Designing a minibinder against signal peptidase II

The chemical problem at this site is how to cover a broad, greasy surface while also satisfying the charged groups beside it. The target, signal peptidase II from Velocimicrobium porci, presents mostly hydrophobic helices, with aspartates and arginines nearby. The binder is a helical chain of 67 residues.

Target sequence: MGGVIMKCLLAIAGIFIGDEKIKQYIEKEKEEGKREEILNGTVLLTKHHNRGAVFNWKQENPQGVLITSCIAFGGVLTLLGQSFVKDSHRIYKLGLSVITGGALSNLYDRIKRGYVVDYFIIQKKPWNRVIFNLSDWCIFIGGALTMLGSLMKKEK

Starting binder: FYHFIAHIYYKLFIKLAKKMGVDPKEKLEEAKLIVALVMALMGKEELDADDEFLLALFEEEYRRHHN

Modelled complex:
Amino acid sequence: MGGVIMKCLLAIAGIFIGDEKIKQYIEKEKEEGKREEILNGTVLLTKHHNRGAVFNWKQENPQGVLITSCIAFGGVLTLLGQSFVKDSHRIYKLGLSVITGGALSNLYDRIKRGYVVDYFIIQKKPWNRVIFNLSDWCIFIGGALTMLGSLMKKEK
Amino acid sequence: FYHFIAHIYYKLFIKLAKKMGVDPKEKLEEAKLIVALVMALMGKEELDADDEFLLALFEEEYRRHHN
Repeated sequence: MGGVIMKCLLAIAGIFIGDEKIKQYIEKEKEEGKREEILNGTVLLTKHHNRGAVFNWKQENPQGVLITSCIAFGGVLTLLGQSFVKDSHRIYKLGLSVITGGALSNLYDRIKRGYVVDYFIIQKKPWNRVIFNLSDWCIFIGGALTMLGSLMKKEK
Repeated sequence: FYHFIAHIYYKLFIKLAKKMGVDPKEKLEEAKLIVALVMALMGKEELDADDEFLLALFEEEYRRHHN
């Protein structure tokens, strides 16, 4: 019990701090819209201020995106809390923690900056339709881990 | 883009459920919740039609330089 909660807290803190440092570097050192190729052209580095979209809507209501993000974040925290009360599988707890770390970083950006800092494009369709940051990938991978953990039986 | 993400998750969900011997119907609602939360928390705007057009032009120029 205690070892798992410490690992979850470390994952949340590590993801949040790590990506916020990357975002601070991007904000300071890069100009929005300028693209730089890396990894032999596989990835484009850029700076993009993501004001958000919900379910294919355009980003014309940034407060709506913020509110939706807050509700979803509350949902993840609720699931994470319930996972410790029910003592769910450790992979389920870890997945939710990884989501929480990424989500916290993106939510922090929306609150403090008014937008999320995104900084790379994967040059393969359909991945190239959006611009990512590492927090997005944490949320995506954390979702996969949570899904895996939901299928695993609790150890007893 | 979101349809693509949902498709990846549902394929993964079905594969894992079969591998682990779990009836997918037992956990389907939780899987749907996870997908919805992930999509809401990512909050990605797609490049609009004008951006897609410009990106396609850049992709042509990129392809010429790397082909």

Every structure and effect on binding here is a computed estimate, and none has been measured. Each design is compared with the baseline, the best sequence so far. Substituted positions are always the binder's, and the residues they touch are the target's.

The first design combines K27S and L41I in the second helix. Lys27 hydrogen-bonds to the target's Ser150 backbone and rests on Leu151, while Leu41 sits against Ala72, Phe73, Ala103 and Ile139. With both substitutions, the binder is predicted to bind worse. Ser27 loses the hydrogen bond and Ile41 loses Phe73, so lost reach at either position could be responsible.

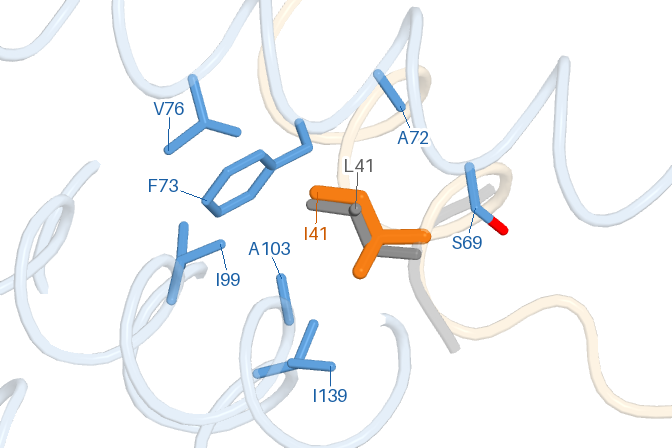
L41I near the target's Ala72, Phe73, Ala103 and Ile139, with the old side chain gray, the new one orange and target residues blue. Each close-up shows one of several predicted models, with close polar atoms joined by dashes; some don't hold up in repeat predictions, and the text doesn't count them.

Next come L37M and E46D. Leu37, in the second helix, touches the target's Ala72 and Val76, and Glu46, in the following loop, forms a salt bridge with Arg129. If both are changed, binding is expected to be comparable. Met37 shifts onto Gly75, Val76 and Leu79, apparently a fair exchange of hydrophobic contacts, and Asp46 gives up the bridge at no evident cost.

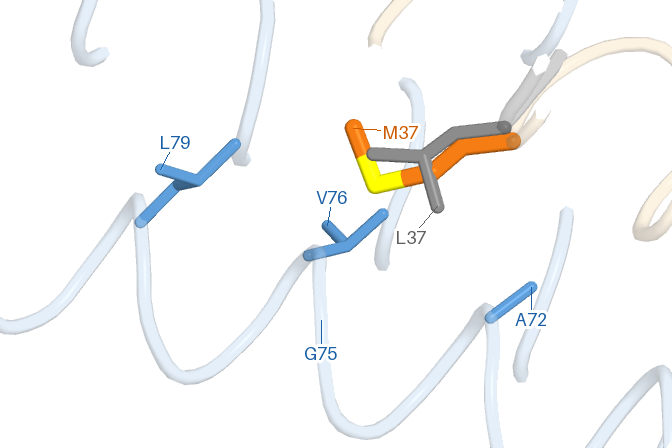
L37M beside the target's Ala72, Gly75, Val76 and Leu79.

L41Y alters the leucine lying against the target's Ala72 and Phe73, while F58L alters a third-helix residue with no steady target contact. Predicted binding deteriorates versus the baseline. Tyr41 adds hydrogen bonds to the Ser69 and Phe73 backbones, but the binder's Leu37, Met42 and Gly43 each lose contact with a partner. The ring may crowd them, though F58L could also disturb the binder's fold.

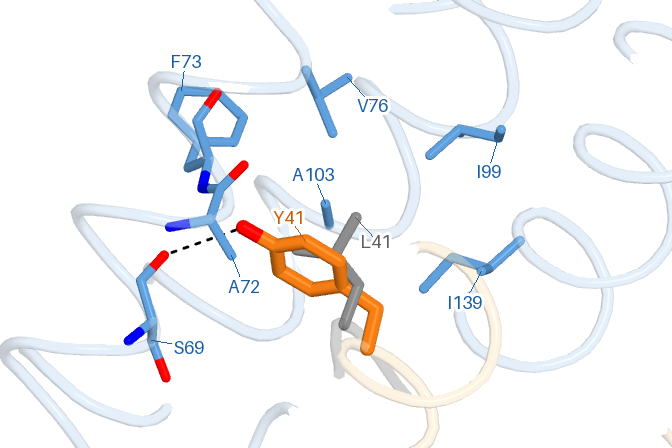
L41Y among the target's Ser69, Ala72, Phe73 and Ile139.

Another design pairs Y9R with M42F. Tyr9, in the first helix, hydrogen-bonds to the target's Phe140 backbone and covers Phe140, Gly143, Ala144 and Met147; Met42 touches Ile139. This variant is predicted to bind less strongly. Phe42 reaches Val130, Phe132, Asp136 and Phe140, but Arg9 only grazes the surface and nearby first-helix contacts disappear. A charge plausibly suits this patch poorly, although neither substitution is tested alone.

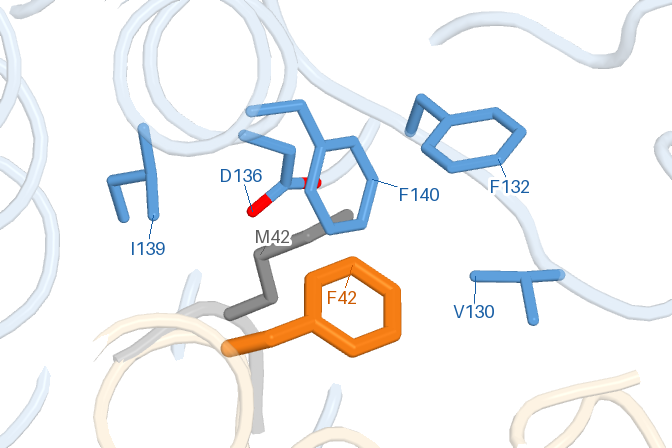
M42F with the target's Val130, Phe132, Asp136, Ile139 and Phe140.

M20L changes the end of the first helix, which touches the target's Leu151 and Met152, and L33I changes a second-helix contact with Leu79. Set against the baseline, the variant is a predicted equivalent. Leu20 keeps only Leu151 and Ile33 hardly reaches Leu79, suggesting that these spots tolerate a little less packing.

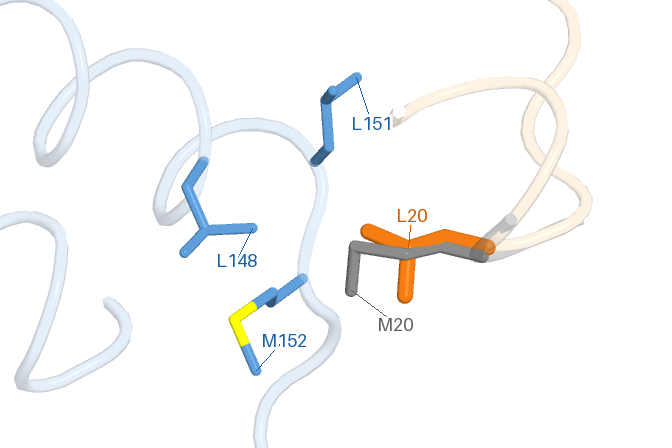
M20L near the target's Leu148, Leu151 and Met152.

E30T and E45L each remove a carboxylate. Glu30, in the second helix, hydrogen-bonds to the target's Tyr92 and touches Ser150, while the loop residue Glu45 hydrogen-bonds to the target's His48 and Gln59. With both made, the binder is expected to bind equally well. Thr30 merely brushes Ser150 and Leu45 has no steady partner, so these hydrogen bonds seem dispensable, perhaps because water can replace them.

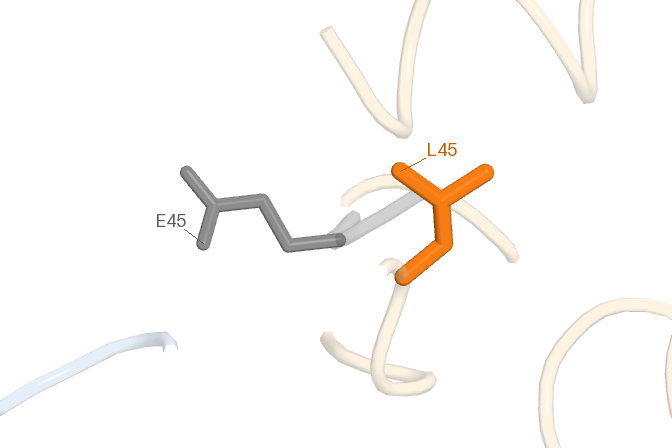
E45L, with the old binder laid onto the new pose and no target residue close enough to draw.

E30T, which takes away the Tyr92 hydrogen bond, now appears with A17F, at a first-helix alanine touching the target's Leu151. Binding is computed to be poorer. Despite its size, Phe17 scarcely meets Leu151. Since the previous design tolerates Thr30, I suspect the ring fits badly where alanine sat.

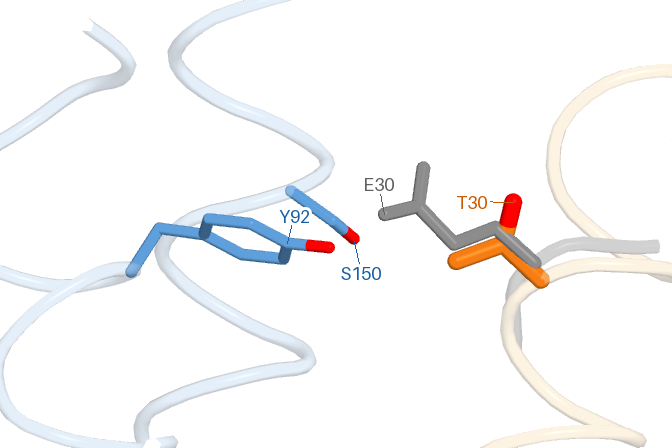
E30T beside the target's Tyr92 and Ser150.

E46D on its own shortens the side chain that pairs with the target's Arg129. Predicted binding holds steady. This time aspartate keeps the salt bridge, and since the earlier design without it fares similarly, the bridge probably matters little.

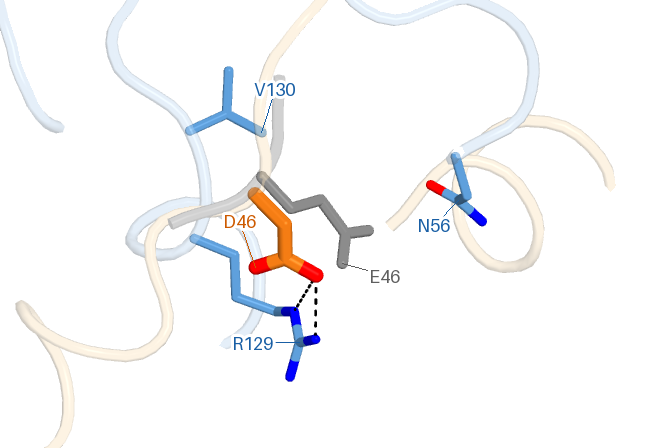
E46D near the target's Asn56, Arg129 and Val130.

L55I changes a third-helix leucine that has no steady target contact. The variant is predicted to bind as strongly as the baseline. Ile55 also stays clear of the target, as one would expect of a conservative swap away from the interface.

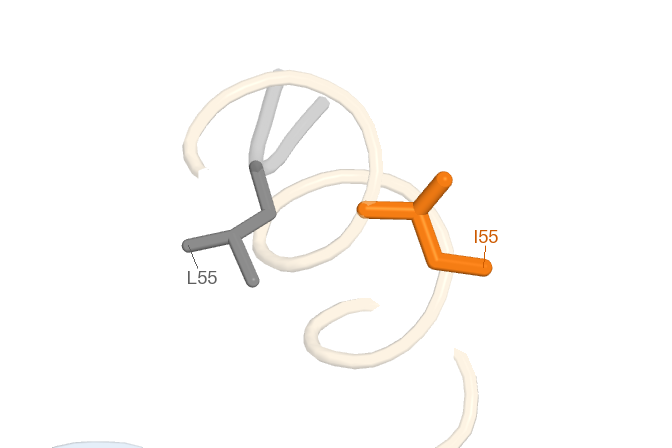
L55I, with the old binder laid onto the new pose and no target residue within drawing distance.

Now Y2P joins E46D. Tyr2, in the N-terminal loop, only skims the target's Ala53, Phe55 and Asn56, and Glu46 pairs with Arg129. This variant is predicted to be a far stronger binder, and it becomes the baseline with both substitutions carried forward. Neither new residue holds a steady contact and some others vanish, so contacts do not explain the gain. Because E46D alone is neutral, Y2P is the likely source, perhaps by stiffening the start of the first helix or removing an awkward ring.

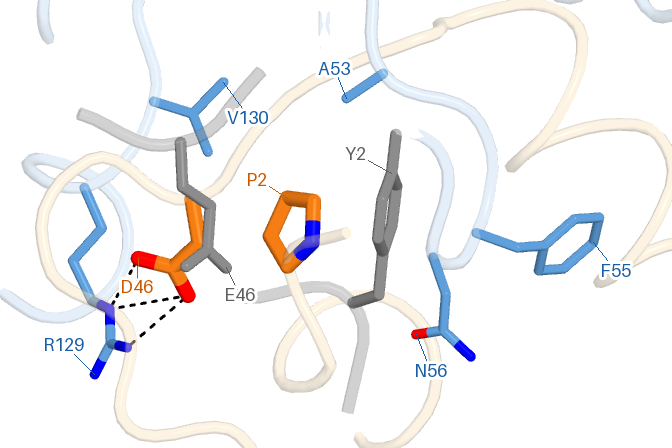
E46D and Y2P with the target's Ala53, Phe55, Asn56, Arg129 and Val130.

M20F replaces a methionine that, in this baseline, touches the target's Leu148, Leu151 and Met152. The binder is predicted to bind better, and Phe20 is carried forward. The ring keeps the same partners, while the binder's Leu12 gains Met147 and Leu16 gains Leu151. A broad, rigid side chain may seat this end of the helix more snugly than methionine or leucine does.

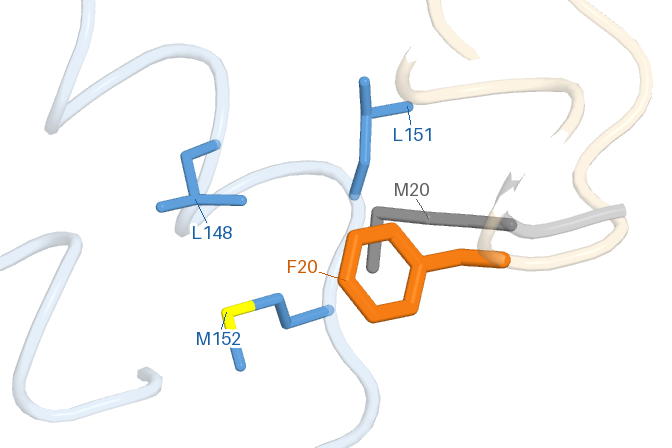
M20F against the target's Leu148, Leu151 and Met152.

F20W enlarges that ring on Leu148, Leu151 and Met152, and V38F enlarges a second-helix valine touching the target's Ile139. With both, binding is expected to be far poorer. Trp20 loses Leu151, Phe38 finds no new partner, and the binder's Ile8, Leu12 and Leu16 shed contacts. Either bulky residue could be prying the helices off the surface.

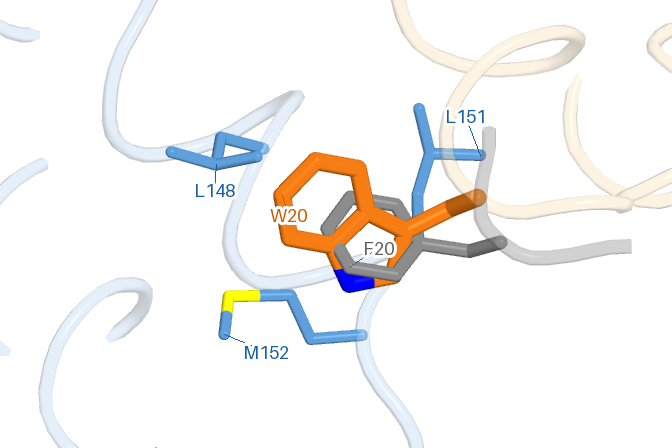
F20W near the target's Leu148, Leu151 and Met152.

F13Q changes a first-helix ring on the target's Met147 and Leu151, and L33F changes the leucine on Leu79. Modelled binding deteriorates. Phe33 keeps Leu79, but Gln13 makes only glancing contact and the binder's Phe20 loses Leu151. A polar amide on this greasy patch is the likelier culprit, though the pair is not separated.

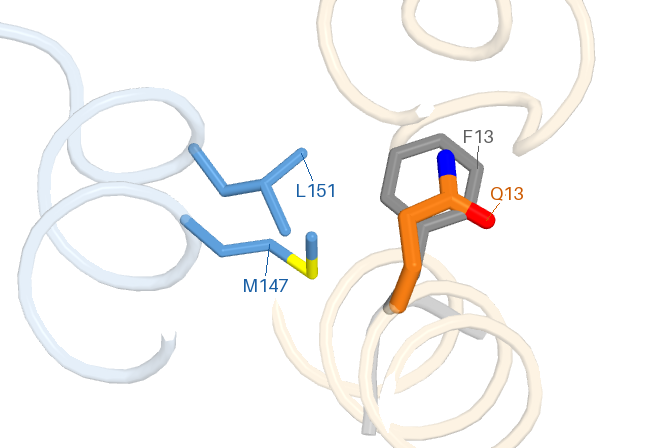
F13Q beside the target's Met147 and Leu151.

E30F replaces the glutamate hydrogen-bonded to the target's Tyr92. The variant is expected to bind less strongly. Phe30 touches Leu79, Tyr92 and Ser150, yet the binder's Leu33 loses Leu79 and Leu12 loses Met147. Threonine was tolerated earlier without the hydrogen bond, so bulk that displaces neighbours seems the better explanation.

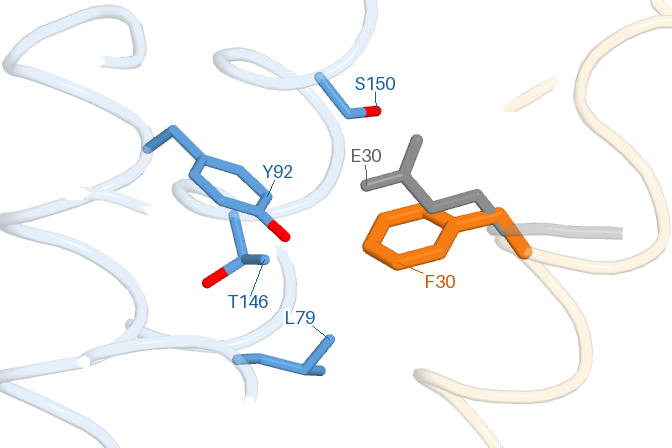
E30F among the target's Leu79, Tyr92, Thr146 and Ser150.

L12M and L16R lie a turn apart on the first helix, where Leu12 touches the target's Ala144 and Met147, and Leu16 touches Leu148 and Leu151. Against the baseline, this is predicted to be a weaker binder. Met12 keeps its partners, while Arg16 loses Leu151 and brings a charge next to hydrophobic side chains, which makes it the more plausible cause.

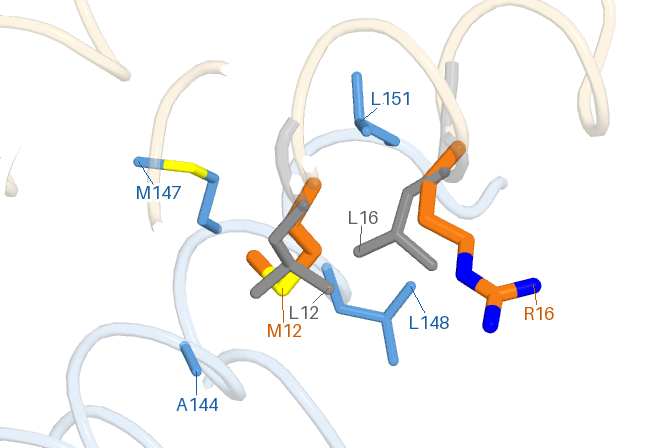
L12M and L16R with the target's Ala144, Met147, Leu148 and Leu151.

L16F changes the same leucine on Leu148 and Leu151, and comes with A31D, at a second-helix alanine just within reach of the target's Met147. The binder is expected to bind far worse. Phe16 keeps its partners, Asp31 presses on Met147, and the binder's Leu12 loses Ala144 and Met147. Burying a carboxylate is probably costly, though crowding by the ring may contribute.

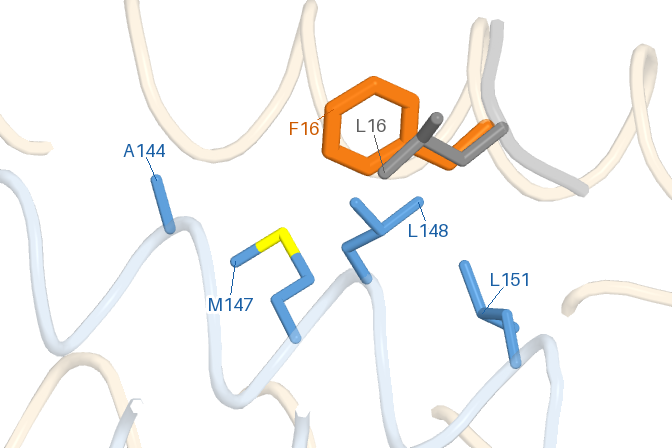
L16F near the target's Ala144, Met147, Leu148 and Leu151.

I8F replaces a first-helix isoleucine touching the target's Trp127 and Phe140. Binding is predicted to be comparable. Phe8 keeps Phe140 and lets go of Trp127, so the larger ring may make up on one partner what it loses on the other.

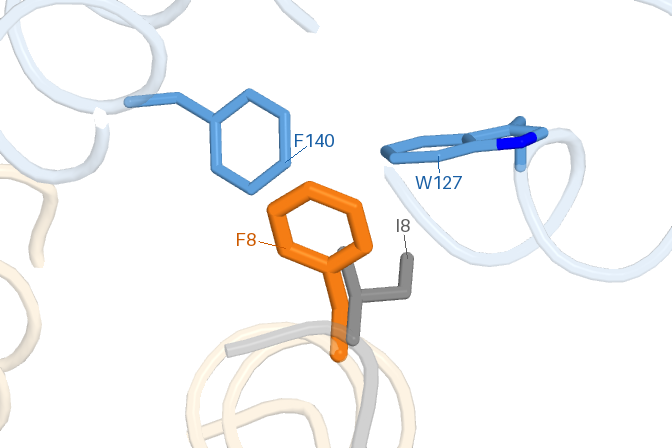
I8F beside the target's Trp127 and Phe140.

L37F changes the leucine on the target's Ala72 and Val76, and G43H changes a loop glycine lying loosely near the target's Asn50, Gly52 and Arg110. Predicted binding declines versus the baseline. Phe37 adds Gly75 and Leu79, while His43 touches the target's Val65 and Arg110 and hydrogen-bonds to Ser69. These gains do not explain the result, but the binder's Leu33 loses Leu79, and the turn may need glycine's backbone freedom.

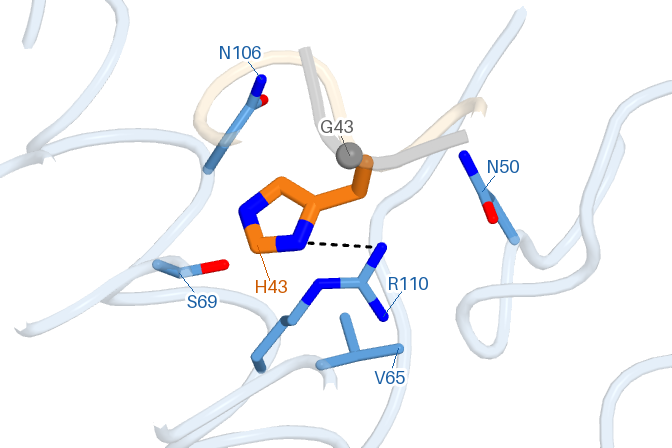
G43H among the target's Asn50, Val65, Ser69, Asn106 and Arg110.

The best design overall carries Y2P, M20F and E46D. It is predicted to bind far better than the start, with a confidently modelled interface.

Final binder: FPHFIAHIYYKLFIKLAKKFGVDPKEKLEEAKLIVALVMALMGKEDLDADDEFLLALFEEEYRRHHN

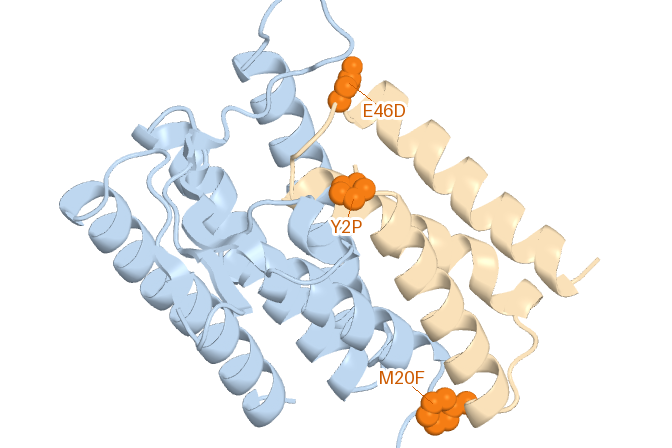
The final complex, with the target pale blue, the binder pale orange and side chains that differ from the start as orange spheres.

The predictions favor a continuous hydrophobic face along the target's helix from Ile139 to Met152. On the binder's first helix, that means aromatic rings at Tyr9, Phe13 and Phe20, with Leu12 and Leu16 between them and either isoleucine or phenylalanine at position 8. On the second, it means medium-sized aliphatic residues: Ile34 on the target's Gly143, Thr146 and Met147, Leu37 on Ala72 and Val76, Val38 on Ile139, and Leu41 reaching Phe73. Proline is favored at position 2, where it touches the target's Val130 in the final model.

Among the binder's polar contacts, Lys44 pairs with the target's Asp118 and Asp136 but is never varied, and Lys27 reaches the Ser150 backbone, while those of Glu30, Glu45 and Glu46 look expendable. The predictions discourage charged or polar replacements at positions 9, 13, 16 and 31, and extra bulk at 17, 30, 38, 41 and 43 or beyond phenylalanine at 20. Most of those warnings come from paired substitutions and remain tentative, but the recurring pattern is that new contacts help little when they displace the packing around them.